The target is a bacterial J domain-containing protein.

Target sequence: MNSAEPTANPLLAPLLALLRQASGSYKVHELLAELRRQELIPPLPGDEQQQLFRLNFLIMNALYQLQAELHDEGWWLLISTLDIRLEPLAPRNTASALAQGEALRSYYLDWQVFWQTDREEVEALLGSFWRACERDEHRAEALTLFALPTGAGPDAIRRRWRELALQHHPDRGGDADTFIRLRWAWEHLKTAK

Starting minibinder: LSRILGGYSPETLVRVAIRESARLRRLDERLKAEGDGEEIRRQRFRITIQLNLLATIIAVFSD

Predicted structure:
């Protein structure tokens, strides 16, 4: 049994209509908000994370399909993370940008990605981002322990560590629990950036 | 906070997304300056896919 052909993307017509209404730039959240207001998002299979992955994929798939159609009509549909807009067709300035767009286009036009990406793969896709979030929150806590502002540079951080380590070192009569917390902060700040 | 947000506040998610977007721009500049590198292309591709998904997640939970 051959069932390889997916159903037509239901977001094609609504997204085209939105893109033609104004010449301004759209963000993904603006397109999503309008699709939700019009109740145009289909039910999507899988758990919560898989549904969000599939929702994003469905939007991007529609945009890349529209890019091909609009190109034939003399328009370039610019697709980036924060900027989705129509421009009159003109060559972009770099071959590297075109090569990068081709990889993304191939990914989002591949319906196997939509159907076969499982929960573990979605988690893996987000994993490095979650680790970056953890580092961001740990950095903020460590800077607070050092009494330094968010923008403190490496030299200020290193100087502050030397001051605090000397002041609180247990061998010099400092509180051991405080020194342990300051050392934890230093370990997070010395390797960040 | 929900399991979908990894237990992080929306403010943390936005801050990190902005940082990763800046990293993506620097990778674009390296591609222009240094020519085409397979590792740079792979990093750009992965970060772009992650940011696209993250933008959808943030939009859903900011509503």
């Amino acid at each position: 049994m051959n069932s390889a052909e997916p159903t037509a993307n239901p977001l094609l017509a609504p997204l085209l209509a939105l893109l033609r209404q104004a010449s301004g730039s759209y963000k993904v959240h603006e397109l999503l908000a309008e699709l939700r207001r019009q109740e145009l998002i289909p039910p999507l299979p899988g758990d919560e994370q898989q549904q969000l992955f599939r929702l994003n994929f469905l939007i991007m798939n529609a945009l890349y399909q529209l890019q091909a159609e609009l190109h034939d009509e003399g328009w370039w549909l610019l697709i980036s993370t924060l900027d989705i807009r129509l421009e009159p067709l003109a060559p972009r300035n770099t071959a590297s940008a075109l090569a990068q767009g081709e990889a993304l286009r191939s990914y989002y036009l591949d319906w196997q990605v939509f159907w076969q990406t499982d929960r573990e793969e979605v988690e893996a896709l987000l994993g490095s981002f979650w680790r970056a979030c953890e580092r961001d929150e740990h950095r903020a806590e460590a800077l607070t322990l050092f009494a330094l502002p968010t923008g403190a540079g490496p030299d200020a951080i290193r100087r502050r560590w030397r001051e605090l380590a000397l002041q609180h070192h247990p061998d010099r009569g400092g509180d051991a629990d405080t020194f342990i917390r300051l050392r934890w902060a230093w370990e997070h700040l010395k390797t960040a950036k | 906070l929900s399991r979908i947000l990894g237990g992080y506040s929306p403010e943390t998610l936005v801050r990190v997304a902005i940082r990763e977007s800046a990293r993506l721009r620097r990778l674009d500049e390296r591609l222009k300056a240094e020519g085409d590198g397979e590792e740079i292309r792979r990093q750009r591709f992965r970060i772009t896919i992650q940011l696209n998904l993250l933008a959808t997640i943030i939009a859903v939970f900011s509503d």

All structures and outcomes here came from computational prediction, not from experiments.

## Round 1: positions 12, 13, 57

Computed binding with the binder mutations T12->D, L13->M and I57->E was weaker than for the starting design, the first baseline. T12 had hydrogen-bonded to target E137, while L13 and I57 had rested against target F129 and L52. None of the replacements held a steady contact, and the pose shifted. Aspartate probably suited the acidic surface around E137 poorly.

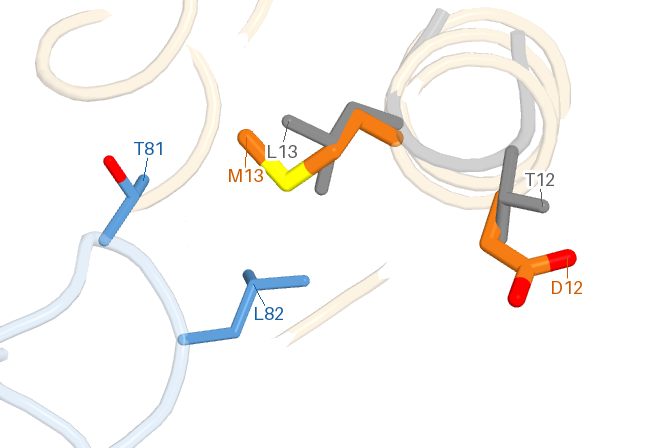
T12->D and L13->M with target T81 and L82, the old binder overlaid on the new pose (old side chains gray, new orange, target residues blue). The close-ups each come from a single predicted structure, whose polar contacts are dashed; the description keeps to bonds found in a majority of the models.

## Round 2: positions 6, 12, 18, 45

Together, G6->R, T12->R, I18->E and F45->H raised predicted affinity. In the binder's N-terminal loop, R6 formed a salt bridge with target E123 and lay against W130, which glycine had only grazed. On helix 1, R12 traded threonine's hydrogen bond to target E137 for a salt bridge and backbone hydrogen bond with D136. H45 kept phenylalanine's target partners, A103, L104 and Y107, and position 18 stayed out of contact. Charge complementarity plausibly explained the gain, though no mutation was isolated. All four entered the baseline.

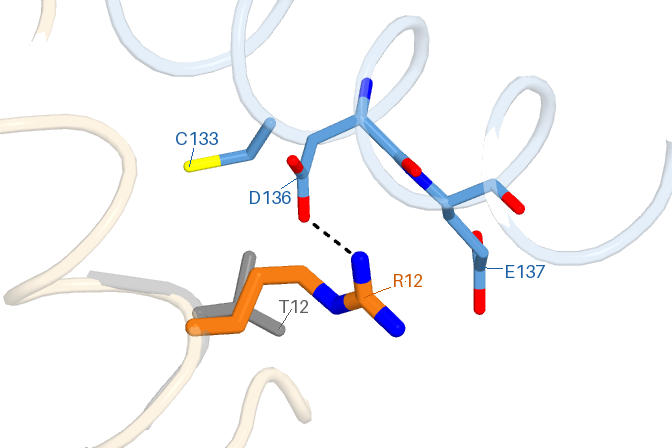
T12->R with target C133, D136 and E137.

## Round 3: positions 12, 20, 59

As for R12->F, E20->P and A59->G, the binder was predicted to bind worse. F12 touched target C133 but gave up the D136 salt bridge. P20 made no steady contact, and G59 exchanged packing against target H29 for a backbone hydrogen bond to R36. Proline and glycine may also have destabilized their helices.

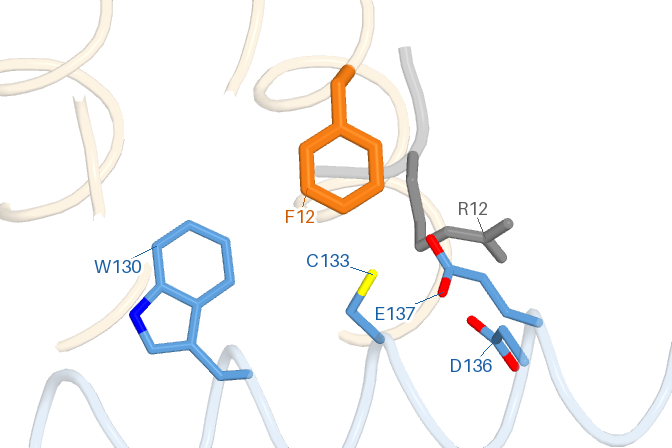
R12->F with target W130, C133, D136 and E137.

## Round 4: positions 44, 52, 53, 56

Incorporating R44->Y, N52->L, L53->I and T56->N into helix 2 sharply reduced predicted affinity. Leucine at 52 packed more widely but lost the hydrogen bond to target Y108, and asparagine at 56 lost threonine's hydrogen bond to target N56. Y44 swapped a hydrogen bond to target Q100's backbone for contact with L104, while I53 left target F53 for L125. The added packing apparently could not replace the polar bonds.

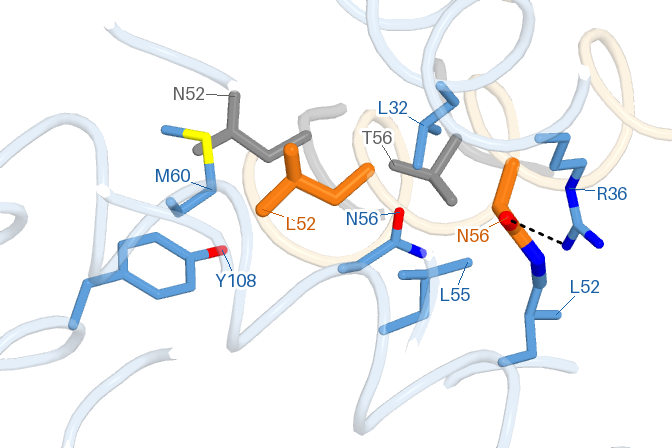
T56->N and N52->L with target L32, L55, N56, M60 and Y108.

## Round 5: positions 12, 49, 52

Modelled binding after R12->H, I49->Y and N52->T was much weaker. H12 only brushed target D136. The bulkier Y49 reached target F53 but left L104 and Y107. T52 still touched target M60 but lost asparagine's hydrogen bonds to N56 and Y108, so both binder helices had given up polar anchors.

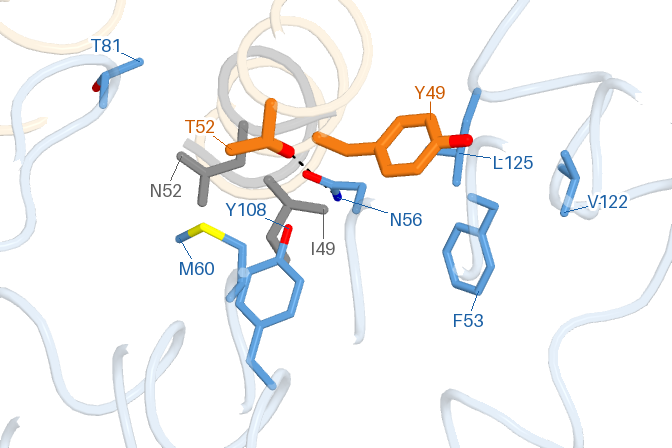
I49->Y and N52->T with target F53, N56, M60, Y108 and L125.

## Round 6: positions 6, 52, 61

Computed binding with R6->L, N52->E and F61->H was far weaker. L6 lost target E123 and W130, and H61 lost phenylalanine's marginal contacts. E52 retained the hydrogen bond to target Y108 but not the backbone bond to N56. Keeping the Y108 bond was therefore not enough here, perhaps because a charge fitted poorly beside target M60.

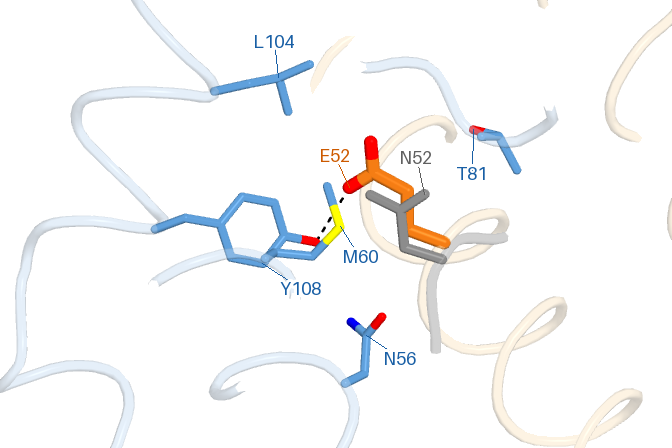
N52->E with target N56, M60, T81 and Y108.

## Round 7: positions 50, 56, 61

The combination of Q50->N, T56->E and F61->N greatly lowered predicted affinity. The shorter N50 lost glutamine's hydrogen bonds to target S128 and the L125 backbone, and N61 made no steady contact. E56 bonded to the backbone of target N56 but sat among L32, L52 and L55, a hydrophobic setting that probably preferred the compact threonine.

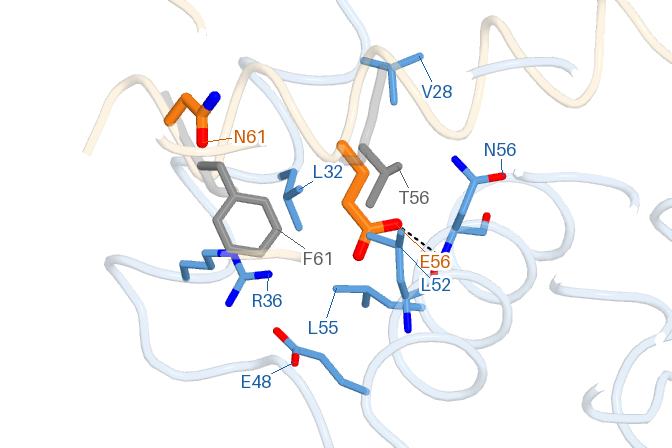
T56->E and F61->N with target L32, E48, L52, L55 and N56.

## Round 8: positions 5, 44, 54

With L5->E, R44->E and L54->A, the binder ended up binding worse in the prediction. E5, like leucine, only skimmed target W130, and E44 lost the hydrogen bond to target Q100. A54 touched target F129 and W130 but no longer L126, likely leaving that hydrophobic patch underfilled.

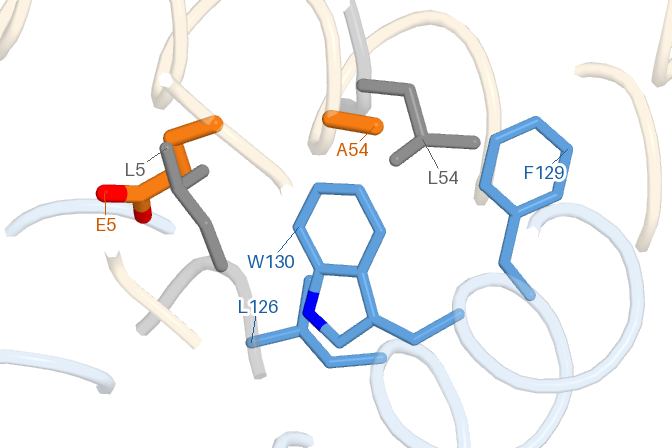
L54->A and L5->E with target L126, F129 and W130.

## Round 9: positions 8, 16, 50

Introducing Y8->Q, V16->I and Q50->E reduced expected affinity. Q8 kept tyrosine's target partners, W130 and C133, while E50 held target S128 but lost the L125 backbone bond. V16 had nestled among target F129, A132, C133 and D136, whereas I16 touched only C133. Binder R15 also lost its D136 salt bridge, suggesting that the larger residue had nudged helix 1 away.

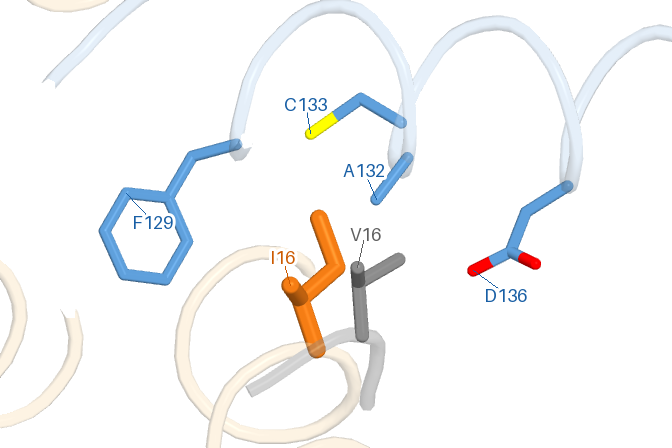
V16->I with target F129, A132, C133 and D136.

## Round 10: positions 8, 19, 20, 51

Predicted binding after Y8->P, R19->E, E20->I and L51->V was much weaker. E19 replaced a salt bridge to target D136 with a like charge, a probable penalty. P8 kept target W130 but lost C133, and nearby binder R6 let go of E123 and W130. I20 settled against target F129, and V51 preserved leucine's contact with T81.

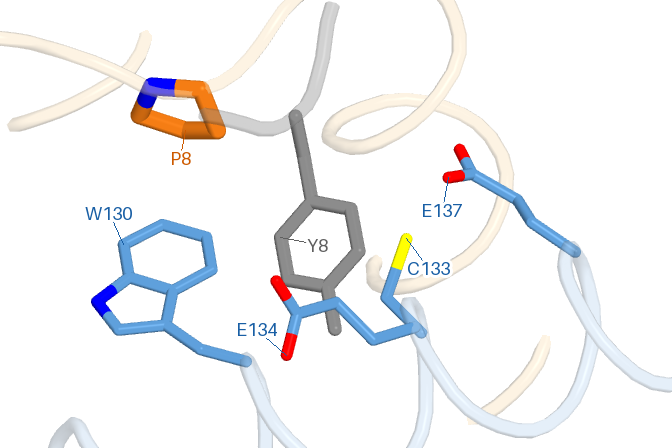
Y8->P with target W130, C133, E134 and E137.

## Round 11: positions 4, 6, 50, 53

For I4->V, R6->M, Q50->N and L53->Q, computed binding was weaker. V4 lost target E48 and Q49, M6 lost E123 and W130, and N50 kept only the L125 backbone bond. Q53 gained a hydrogen bond to target L52's backbone, but placing an amide against F53 and L126 probably carried a desolvation cost.

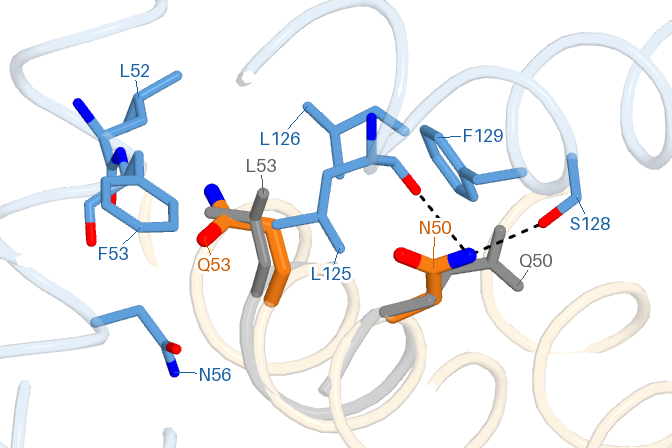
L53->Q and Q50->N with target L52, F53, L125, L126 and S128.

## Round 12: positions 4, 8, 48, 50

The mutations I4->R, Y8->H, T48->I and Q50->R left predicted affinity about unchanged, and the baseline stood. R4 lost isoleucine's contacts, and R50 retained only the bond to target L125's backbone. H8 added target E137 to W130 and C133, while I48 touched L104 as threonine had. Gains and losses may have cancelled, or the lost contacts mattered little.

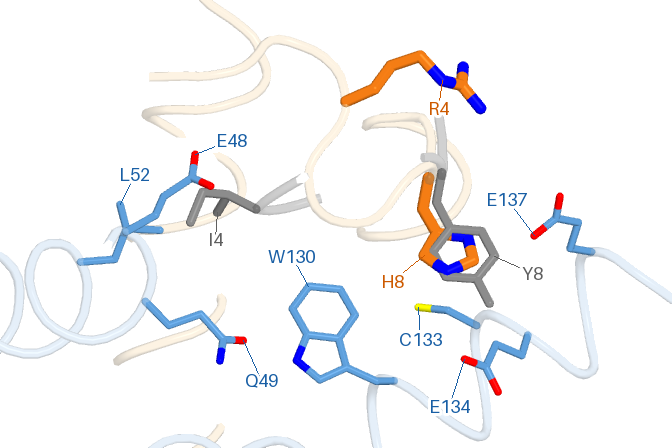
Y8->H and I4->R with target E48, Q49, W130, C133 and E137.

## Round 13: positions 13, 50, 57

As for L13->I, Q50->R and I57->A, the modelled complex ended up less tightly bound. R50 reproduced glutamine's contacts this time. However, I13 lost target W130 and A57 lost target L126, so thinner hydrophobic packing seemed the likelier cause.

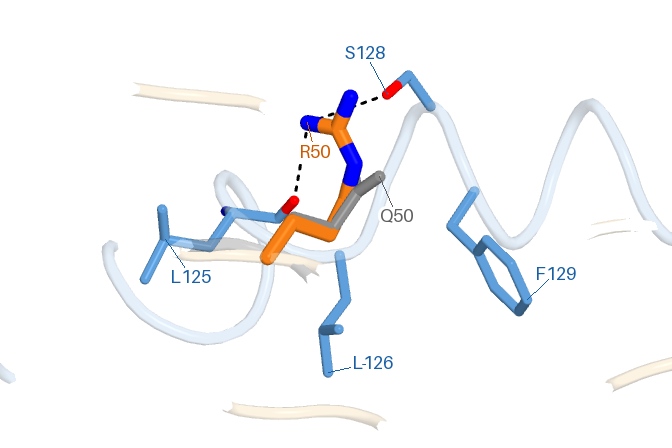
Q50->R with target L125, L126, S128 and F129.

## Round 14: positions 45, 50, 53

Incorporating H45->F, Q50->R and L53->I reduced predicted affinity. F45 met the same target residues as histidine, and R50 kept the S128 hydrogen bond but lost the one to L125. I53 added target N56 to F53 and L126. These modest local changes did not clearly explain the result, although binder R6 also lost E123 and W130.

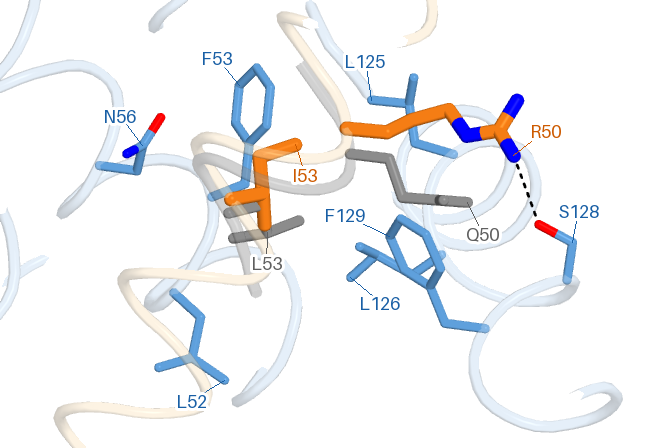
L53->I and Q50->R with target F53, N56, L125, L126 and S128.

## Round 15: positions 5, 48, 50

Binding after L5->F, T48->I and Q50->S was computed to be weaker. The larger F5 and I48 found no new partners beyond target W130 and L104, respectively. S50 kept the target L125 backbone bond but lost S128. Farther away, binder R12 lost its packing and backbone bond with target D136, which may have contributed.

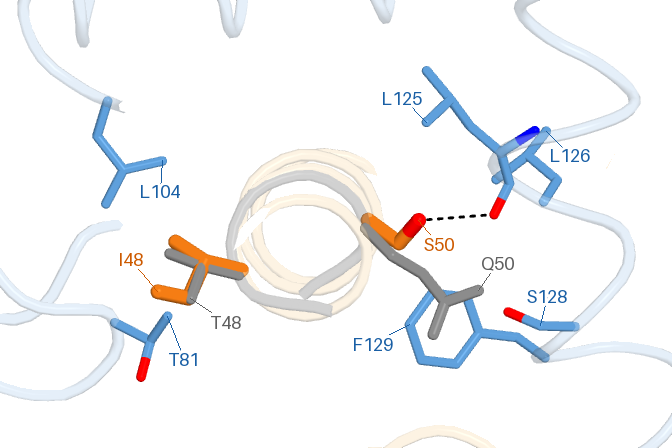
Q50->S and T48->I with target L104, L125, S128 and F129.

## Round 16: positions 8, 27, 32

Computed binding with Y8->F, L27->E and K32->R was tighter. F8 kept target W130 and C133 and added E134 and E137. The loop rearranged, with binder L5 settling against target E48 and W130 as I4 withdrew. Neither E27 nor R32 held a steady contact, so F8 was the most direct explanation, though it was not tested alone. All three were carried forward.

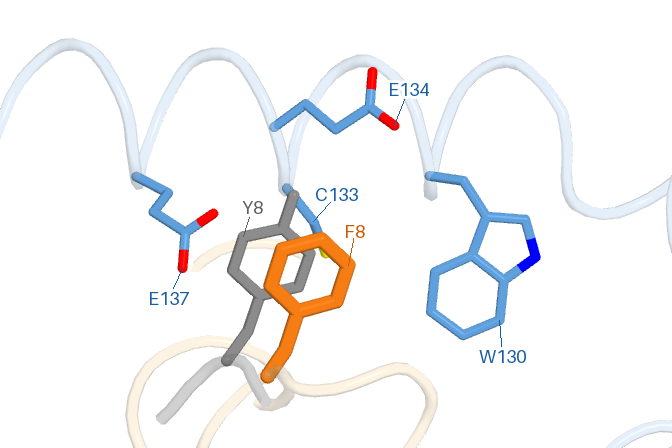
Y8->F with target W130, C133, E134 and E137.

## The final design and what the target wants

The best design came from round 16 and carried G6->R, Y8->F, T12->R, I18->E, L27->E, K32->R and F45->H. Its interface was confidently modelled, and its predicted binding was far better than at the start.

Final sequence: LSRILRGFSPERLVRVAERESARLRREDERLRAEGDGEEIRRQRHRITIQLNLLATIIAVFSD

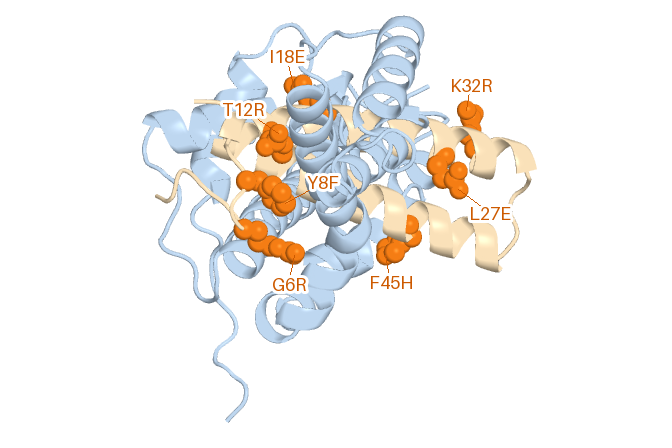
The final complex, with the target pale blue, the binder pale orange and side chains that differ from the start as orange spheres.

Because mutations came in groups, preferences at single positions remained inferences. The predictions favored arginines facing the target's acidic residues: binder R6 against E123, and R12, R15 and R19 around D136. They also favored hydrophobic cover for target L125, L126, F129, W130 and C133, supplied by binder F8, L13, a compact V16, I49, L53, L54 and I57.

On helix 2, they favored small, neutral hydrogen bonders at binder N52 and T56, facing target N56 and Y108. Every round that replaced either fared far worse. Histidine and phenylalanine at binder position 45 made the same contacts, and no variant at 50 improved on glutamine. The predictions argued against acidic binder residues near target D136 and E137, against polar or undersized side chains in the hydrophobic patches, and against trading hydrogen bonds for extra bulk.